The site on this RelE/StbE family addiction module toxin, from the Parcubacteria group, posed a mixed chemical problem. Aromatic and aliphatic side chains from helices and a strand lay beside lysines and amides, so a nanobody had to cover a greasy surface while accommodating its polar neighbors.

Target sequence: MLSVHYHKNFKKQFKRLPKNIQNKFGMKLAAFLSESYSMELNNHSLTGEWRGHRSIDITGDIRAVYKIENETNLLVAIGSHNQLYK

Starting nanobody: QVQLQESGGGLVQPGGSLRLSCAASGRTFSSYAMGWFRQAPGKGREFVASILAELDLTDYTDSVKGRFTISRDNAKNTMYLQMNNLKPEDTATYYCARSLTNVLARRESDMDHWGQGTQVTVSS

Modelled complex:
């Protein structure tokens, strides 16, 4: 199991989210640790400017974006579909 | 090398309060998920609460929600568990624990370091 790290950009975006969404992220990340590709996470590769990154669903609209870097799961961004994929 | 030391346990009447402390040495507290587990005689060790300080997230088992509060003081490298409105069923040895996964941890198997435990006894 690869460890998890949080990029400064992720932490900045995360702090701006409502508390209930922050709590949902915590639950989703725990599920990710147990089974990274579980159906509830909708874990999938991204294309375009996010090539080399993956997305997991936090809510119906909120996504967390990560990549594998130096054998770790690095969380790089979190936000709504519109905020992430403009 | 990390060492965890619990303190603050004791004997208390039902309805009373206690605050447990978990002092950590030799590391940055904010870089790890930490938690409290408890073990009653004859039972397995069960999850009580966890905190991920880096994101300021907390989680609790249902039976303690609204009564227990996990917190941290990064300057002192110390985690706390404030236990209010204690009940006889809260009687257990309480352990603090650390996870290297840097994620809110709920399972005993997620933890790689454990304290020695502190006894909490709630009795009339």
């Amino acid at each position: 199991m690869l460890s998890v790290h949080y990029h400064k950009n992720f932490k900045k975006q995360f702090k701006r989210l409502p508390k209930n969404i922050q709590n949902k992220f915590g639950m989703k990340l725990a599920a990710f640790l147990s089974e990274s590709y579980s159906m509830e996470l909708n874990n999938h590769s991204l294309t375009g400017e996010w090539r080399g990154h993956r997305s997991i669903d936090i809510t119906g609209d909120i996504r967390a974006v990560y990549k594998i870097e130096n054998e770790t799961n690095l969380l790089v961004a979190i936000g709504s579909h519109n905020q992430l994929y403009k | 090398q990390v060492q965890l030391q619990e303190s603050g346990g004791g004997l208390v009447q039902p309805g009373g309060s206690l605050r447990l402390s978990c002092a950590a040495s030799g590391r940055t507290f904010s870089s790890y998920a930490m938690g409290w587990f408890r073990q009653a005689p004859g039972k397995g060790r069960e999850f009580v609460a966890s905190i991920l300080a880096e994101l300021d997230l907390t989680d609790y088992t249902d039976s303690v929600k609204g009564r227990f509060t996990i917190s941290r003081d990064n300057a002192k490298n110390t985690m706390y568990l404030q236990m209010n409105n204690l009940k006889p069923e809260d009687t257990a040895t309480y352990y603090c624990a650390r996870s290297l996964t840097n994620v809110l941890a709920r399972r005993e198997s997620d933890m790689d370091h454990w304290g020695q435990g502190t006894q909490v006894t709630v009795s009339s």

All structures and effects on binding were computed, and none was measured. Numbering is sequential along each chain, with no antibody scheme applied.

At the start, the binder's CDR2 lay against the target's Tyr6 and the helical residues around Phe14, while CDR3 reached the target's Val4, Tyr6, Leu29 and Leu33. Each mutant was built on the running best and compared with it.

Methionine in place of Leu55 and glutamate in place of Asp56 in CDR2, with aspartate in place of Asn102 in CDR3, likely disfavored complex formation strongly. No reliable pose emerged. Leu55 had nestled among the target's Tyr6, Phe10, Lys11, Phe14 and Phe25, Asp56 had made a backbone hydrogen bond to Lys19, and Asn102 had hydrogen-bonded to Val4 and Tyr6. Any of these changes could have been responsible.

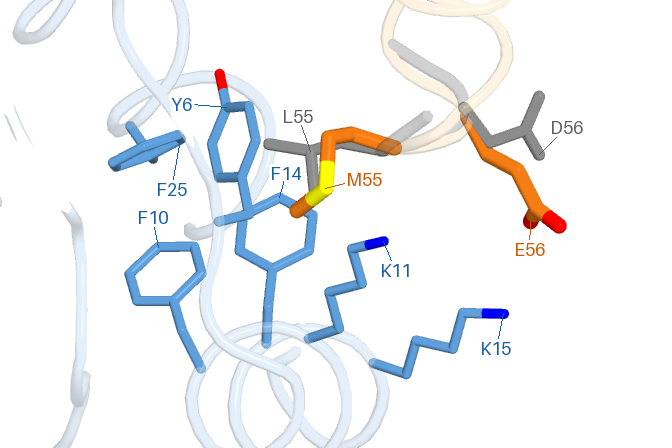
Methionine in place of Leu55 and glutamate in place of Asp56 near the target's Tyr6, Phe10 and Phe14, with old side chains gray, new ones orange and target residues blue. Each close-up shows one of several predicted models, with close polar atoms joined by dashes; the description keeps to bonds found in a majority of the models.

Valine in place of Leu52 in CDR2, with arginine in place of Val103 and tyrosine in place of Leu104 in CDR3, was predicted to make the binder less potent. The shorter Val52 lost the target's Tyr6. Val103 had packed against the target's Val4, Leu29 and Leu33, but arginine kept only Leu33, plausibly because a long, charged side chain suited that greasy patch poorly. Tyr104 settled against the target's Gly26, which leucine had only grazed.

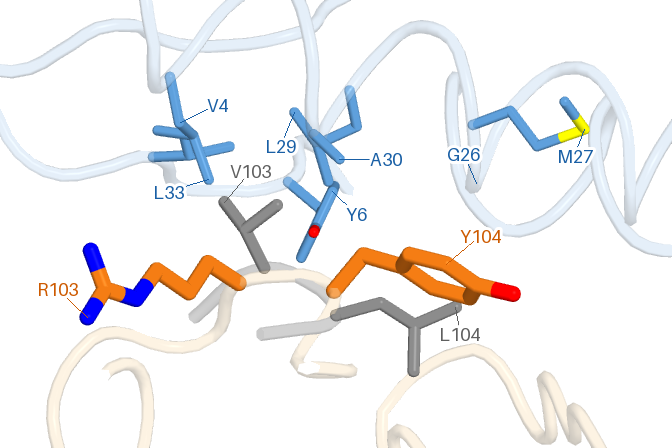
Arginine in place of Val103 and tyrosine in place of Leu104, with the target's Val4, Gly26, Leu29 and Leu33.

Bearing valine in place of Leu52, tyrosine in place of Leu57 in CDR2 and glutamate in place of Asp110 in CDR3, the binder was expected to bind less strongly. Tyr57 hydrogen-bonded to the target's Lys19 and kept Gln22, but gave up leucine's contact with Phe14. The pose shifted, Val52 again missed the target's Tyr6, and Leu55 lost part of its packing, which the new hydrogen bond apparently could not offset. Position 110 had no lasting contact either way.

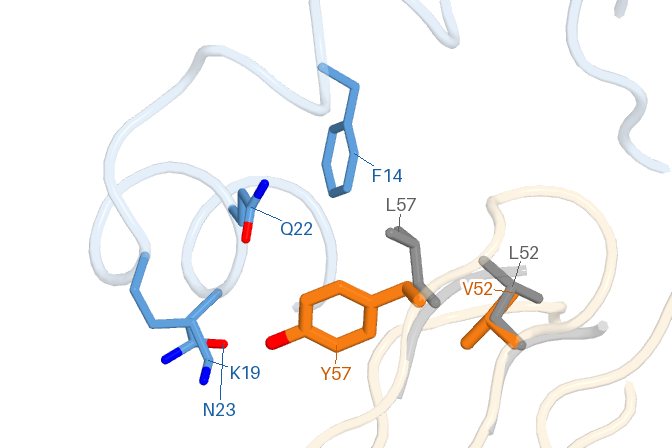
Tyrosine in place of Leu57 and valine in place of Leu52, with the target's Phe14, Lys19 and Gln22 and the old binder laid onto the new pose.

Serine in place of Glu54 and isoleucine in place of Leu55, both in CDR2, were likely very detrimental to binding. The complex could not be modelled with confidence. Glu54 had packed against the target's Tyr6 and formed a salt bridge with Lys11, which a short, neutral serine could not reproduce. Isoleucine branches closer to the backbone than leucine and may have fitted the aromatic cluster poorly.

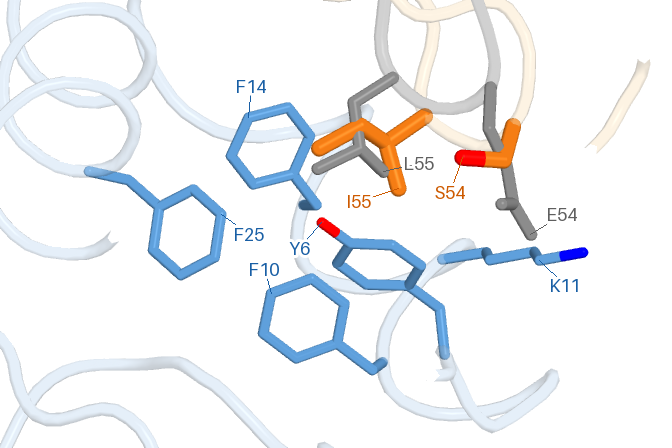
Isoleucine in place of Leu55 and serine in place of Glu54, with the target's Tyr6, Lys11 and Phe14.

In the predictions, valine in place of Leu52, asparagine in place of Glu54 and leucine in place of Val103 appeared to compromise binding severely. No dependable pose remained. Asparagine removed the charge facing the target's Lys11, and leucine may have been too bulky where valine had fitted.

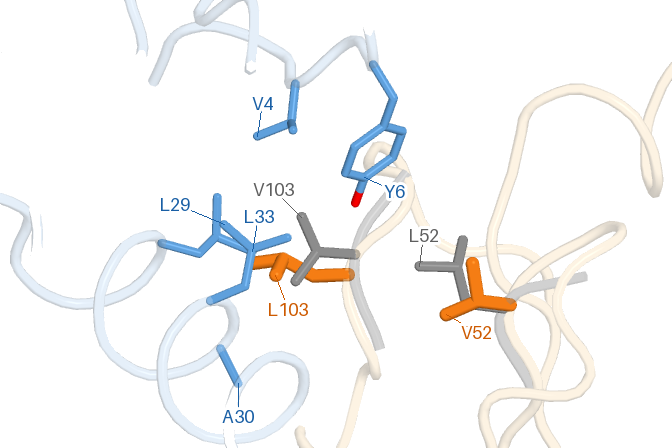
Leucine in place of Val103 and valine in place of Leu52, laid onto the earlier pose beside the target's Val4, Tyr6 and Leu29.

Arginine in place of Glu54, tyrosine in place of Leu57 and leucine in place of Val103 likely disfavored complex formation heavily. The binder's placement became uncertain. Arginine would have set a positive charge opposite the target's Lys11, while the other substitutions enlarged hydrophobic contact residues.

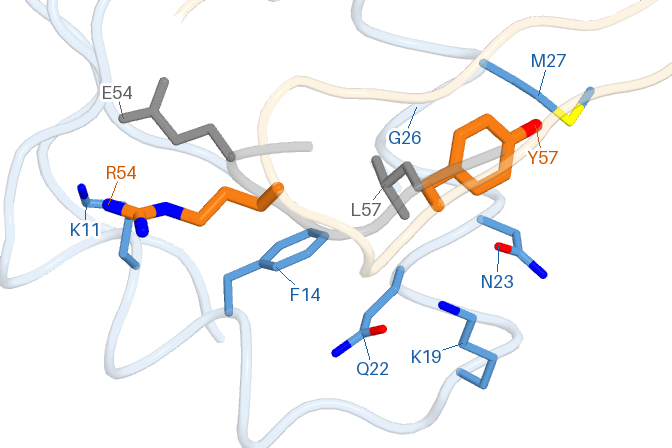
Tyrosine in place of Leu57 and arginine in place of Glu54, laid onto the earlier pose beside the target's Lys11, Phe14 and Gln22.

Histidine in place of Glu54 and glutamine in place of Asp56 were predicted to render the binder far less potent. Again there was no convincing pose. Both removed negative charge near target lysines, although only Glu54 had formed a salt bridge.

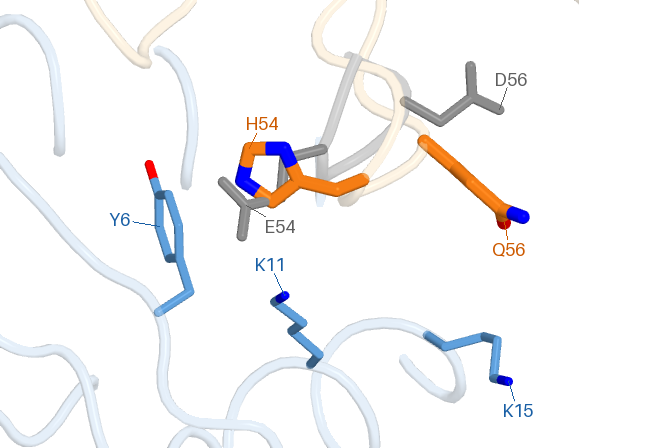
Histidine in place of Glu54 and glutamine in place of Asp56, with the target's Tyr6, Lys11 and Lys15.

With proline in place of Glu54, and arginine in place of Leu100 and glutamate in place of Arg107 in CDR3, the binder was expected to bind less strongly. Proline kept the target's Tyr6 but lost Lys11, and neither new CDR3 residue held a contact. The binder's Leu52 also slipped off Tyr6, and Val103 off Val4. Docking thus survived without the salt bridge, though its loss may have contributed to the decline.

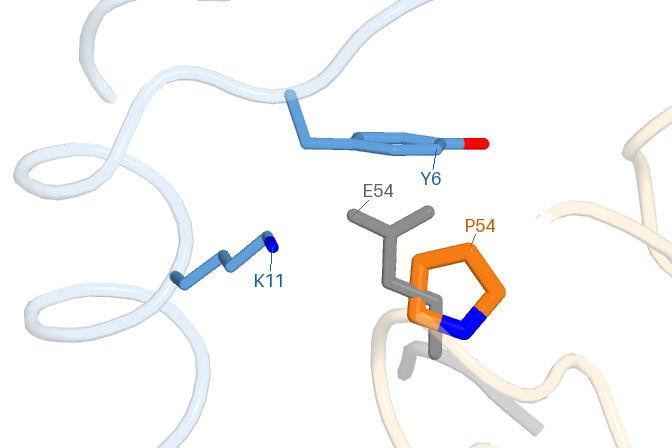
Proline in place of Glu54, with the target's Tyr6 and Lys11.

Lysine in place of Leu100 and isoleucine in place of Leu104 were likely beneficial for binding, and this mutant became the running best. Ile104 packed against the target's Gly26, where the lack of a side chain allows close approach, while Lys100 made no persistent contact. The backbone hydrogen bond from the binder's Asp56 to Lys19 disappeared. Tyr104 had also reached Gly26 in a poorer mutant, so that contact did not clearly explain the gain.

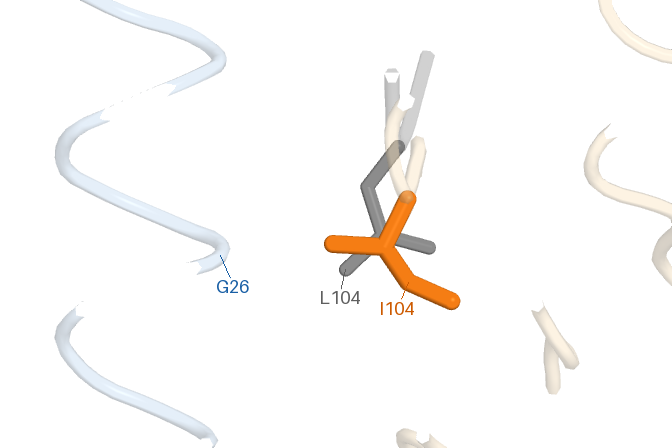
Isoleucine in place of Leu104, with the target's Gly26.

Serine in place of Leu52, histidine in place of Glu54 and isoleucine in place of Thr58, all in CDR2, appeared to compromise predicted binding badly. No trustworthy pose was found. The first two altered residues that had packed against the target's Tyr6, and the third removed a hydroxyl that had lain near its Lys19 and Asn23.

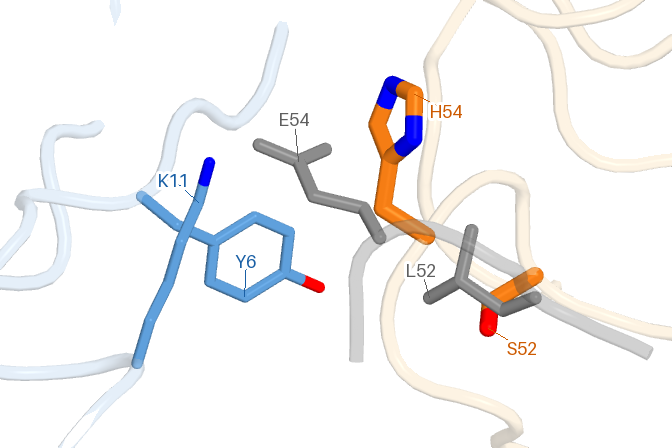
Histidine in place of Glu54 and serine in place of Leu52, with the target's Tyr6 and Lys11.

Arginine in place of Leu57 and tyrosine in place of Asn102 likely disfavored complex formation markedly. In a shifted pose, Arg57 kept the target's Phe14 and Gln22 and hydrogen-bonded to Gln22 and Asn23, but brought its positive charge close to Lys19. Tyr102 merely brushed the target's Tyr6, forfeiting asparagine's hydrogen bonds to that strand. Repulsion and lost anchoring could both have contributed.

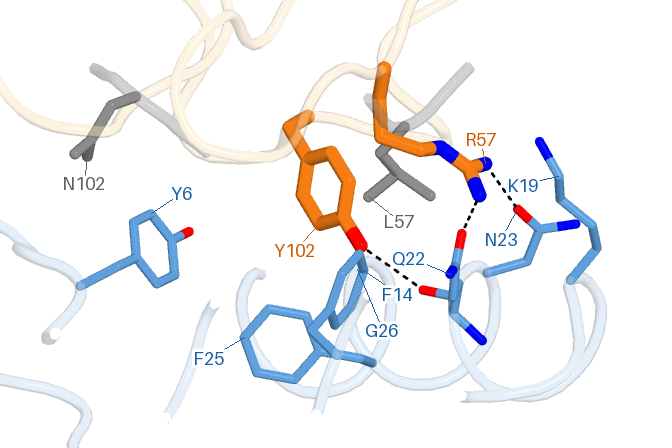
Arginine in place of Leu57 and tyrosine in place of Asn102, with the target's Tyr6, Lys19, Gln22 and Asn23.

Leucine in place of Glu54, glutamine in place of Leu55 and asparagine in place of Val103 were predicted to leave the binder much less potent. It found no well-defined pose. The chemistry was inverted, with a hydrocarbon facing the target's Lys11 and amides on both hydrophobic patches, where burying them would presumably be costly.

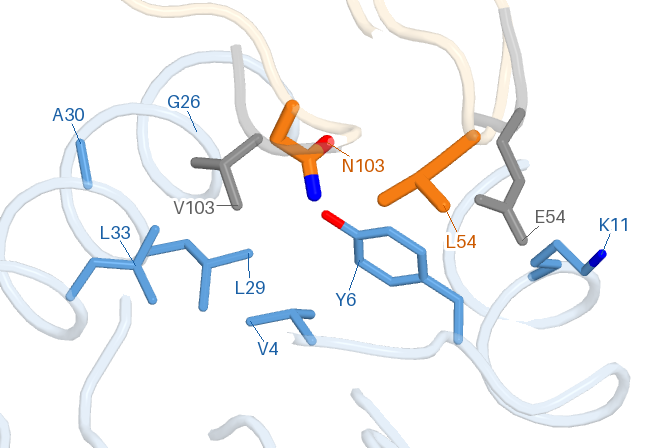
Asparagine in place of Val103 and leucine in place of Glu54, laid onto the earlier pose beside the target's Lys11, Leu29 and Leu33.

Bearing leucine in place of Phe29 in CDR1, with asparagine in place of Ala105 and alanine in place of Asp110 in CDR3, the binder was expected to bind more strongly. This mutant became the running best. Asn105 reached the target's Ala30, which alanine had not, while binder positions 29 and 110 stayed out of steady contact. Thr58 gained a backbone hydrogen bond to the target's Lys19, although Leu55 lost Phe25 and Ile104 loosened from Gly26. No one substitution could be credited.

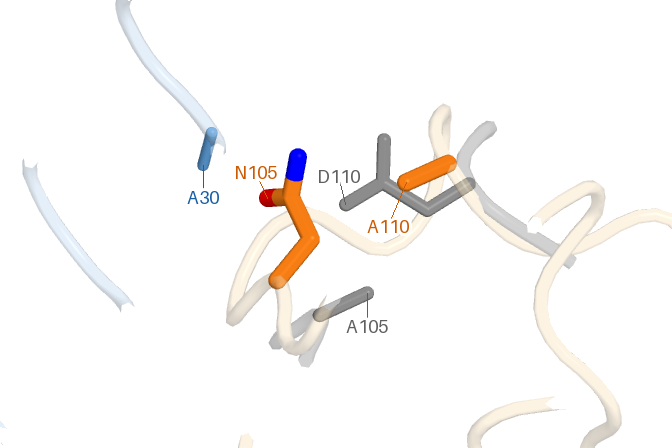
Asparagine in place of Ala105 and alanine in place of Asp110, with the target's Ala30.

Glycine in place of Ser30 in CDR1, valine in place of Ala53 in CDR2 and serine in place of Asn105 were likely detrimental to binding. The shorter Ser105 lost the target's Ala30, and the other positions made no stable contact before or after. That suggested a contribution from Asn105, though changes in loop shape could not be excluded.

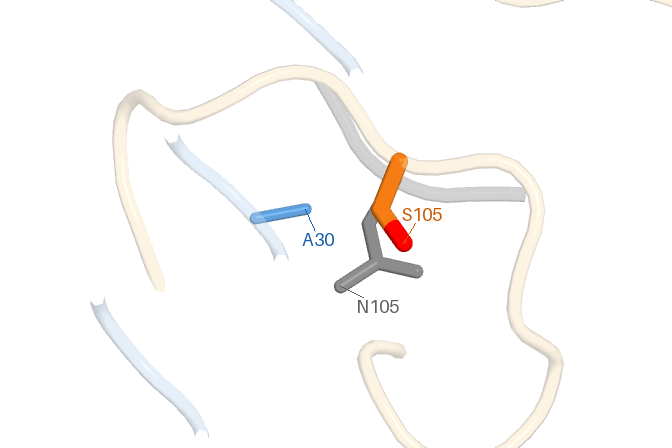
Serine in place of Asn105, with the target's Ala30.

In the modelling, isoleucine in place of Leu55 and tyrosine in place of Ile104 appeared to compromise binding greatly. Ile55 kept the target's Tyr6 and Phe14 and picked up Phe25, but lost Phe10 and Lys11. Tyr104 rested on the target's Gly26, while Leu52 came away from Tyr6. Side-chain shape seemed to matter beyond hydrophobicity.

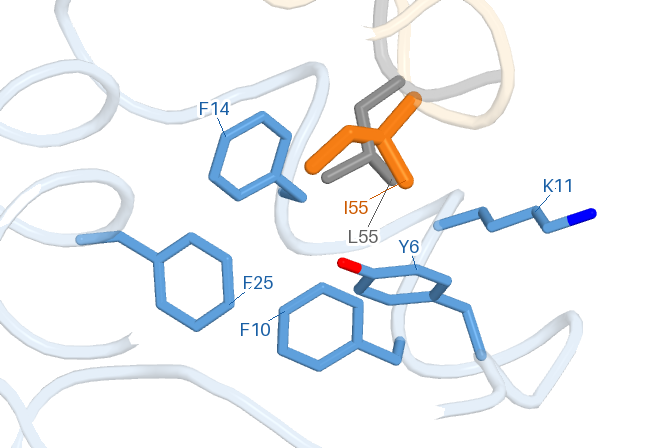
Isoleucine in place of Leu55, with the target's Tyr6, Phe10, Lys11, Phe14 and Phe25.

Histidine in place of Glu54 and alanine in place of Val103 likely disfavored complex formation sharply. No credible pose resulted. Besides the loss of the acid, alanine probably underfilled the space against the target's Val4, Leu29, Ala30 and Leu33.

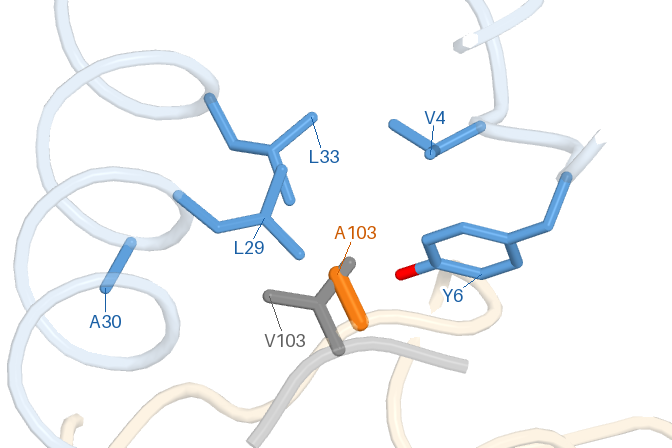
Alanine in place of Val103, with the target's Val4, Leu29, Ala30 and Leu33.

Methionine in place of Leu55, tryptophan in place of Asp56 and threonine in place of Leu57 were predicted to make the binder far less potent. Its position was left unresolved. Asp56 had by then only skimmed the target's Lys19, but both leucines had covered Phe14, and a flexible methionine and a small, polar threonine may have covered it poorly.

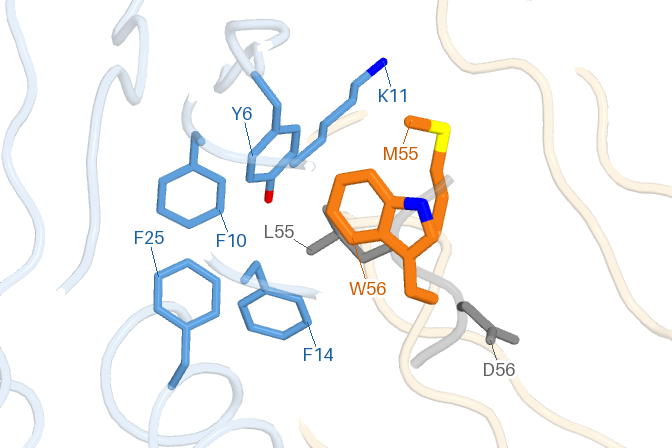
Methionine in place of Leu55 and tryptophan in place of Asp56, with the target's Tyr6, Phe10 and Phe14.

With valine in place of Leu57, aspartate in place of Asn102 and serine in place of Asn105, the binder was expected to bind much less strongly. It docked differently. Asp102 abandoned the target's strand for a salt bridge with Lys11, Ser105 left Ala30 to hydrogen-bond with Ser3, and Val57 kept Phe14 but traded Gln22 for Phe25. These new contacts apparently did not make up for the original arrangement.

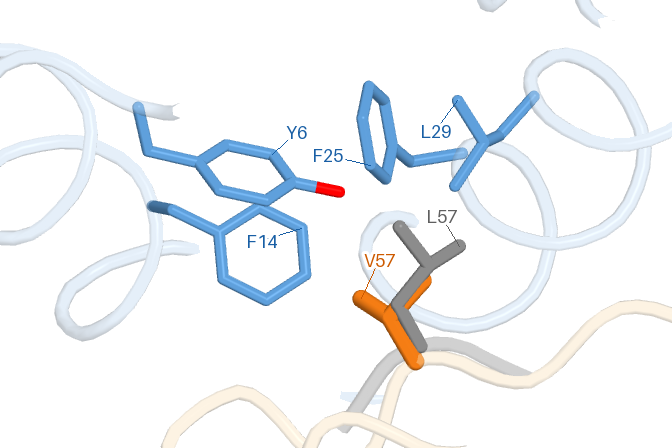
Valine in place of Leu57, with the target's Phe14 and Phe25 and the old binder laid onto the new pose.

The best design overall carried Leu29, Lys100, Ile104, Asn105 and Ala110. It had a confidently modelled interface and was predicted to bind far better than the start.

Final nanobody: QVQLQESGGGLVQPGGSLRLSCAASGRTLSSYAMGWFRQAPGKGREFVASILAELDLTDYTDSVKGRFTISRDNAKNTMYLQMNNLKPEDTATYYCARSKTNVINRRESAMDHWGQGTQVTVSS

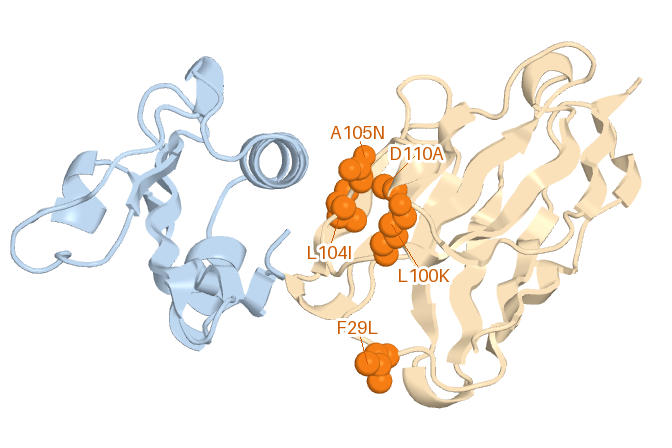
The final complex, with the target pale blue, the binder pale orange and side chains differing from the start as orange spheres.

The predictions favored keeping the core and varying its edges, although no substitution was tested alone. In CDR2, that meant Leu52 against the target's Tyr6, Leu55 among its aromatics, Leu57 on Phe14 and Gln22, an acidic Glu54 opposite Lys11, and Thr58 hydrogen-bonding to Lys19. In CDR3, it meant the neutral amide of Asn102 along the target's strand, a compact, hydrophobic Val103 against Val4, Leu29, Ala30 and Leu33, and Asn105 reaching Ala30. The predictions disfavored mutants that removed the acid at position 54, brought positive charge toward the target's lysines, put polar groups on its greasy patches, or reshaped the core hydrophobic side chains even conservatively.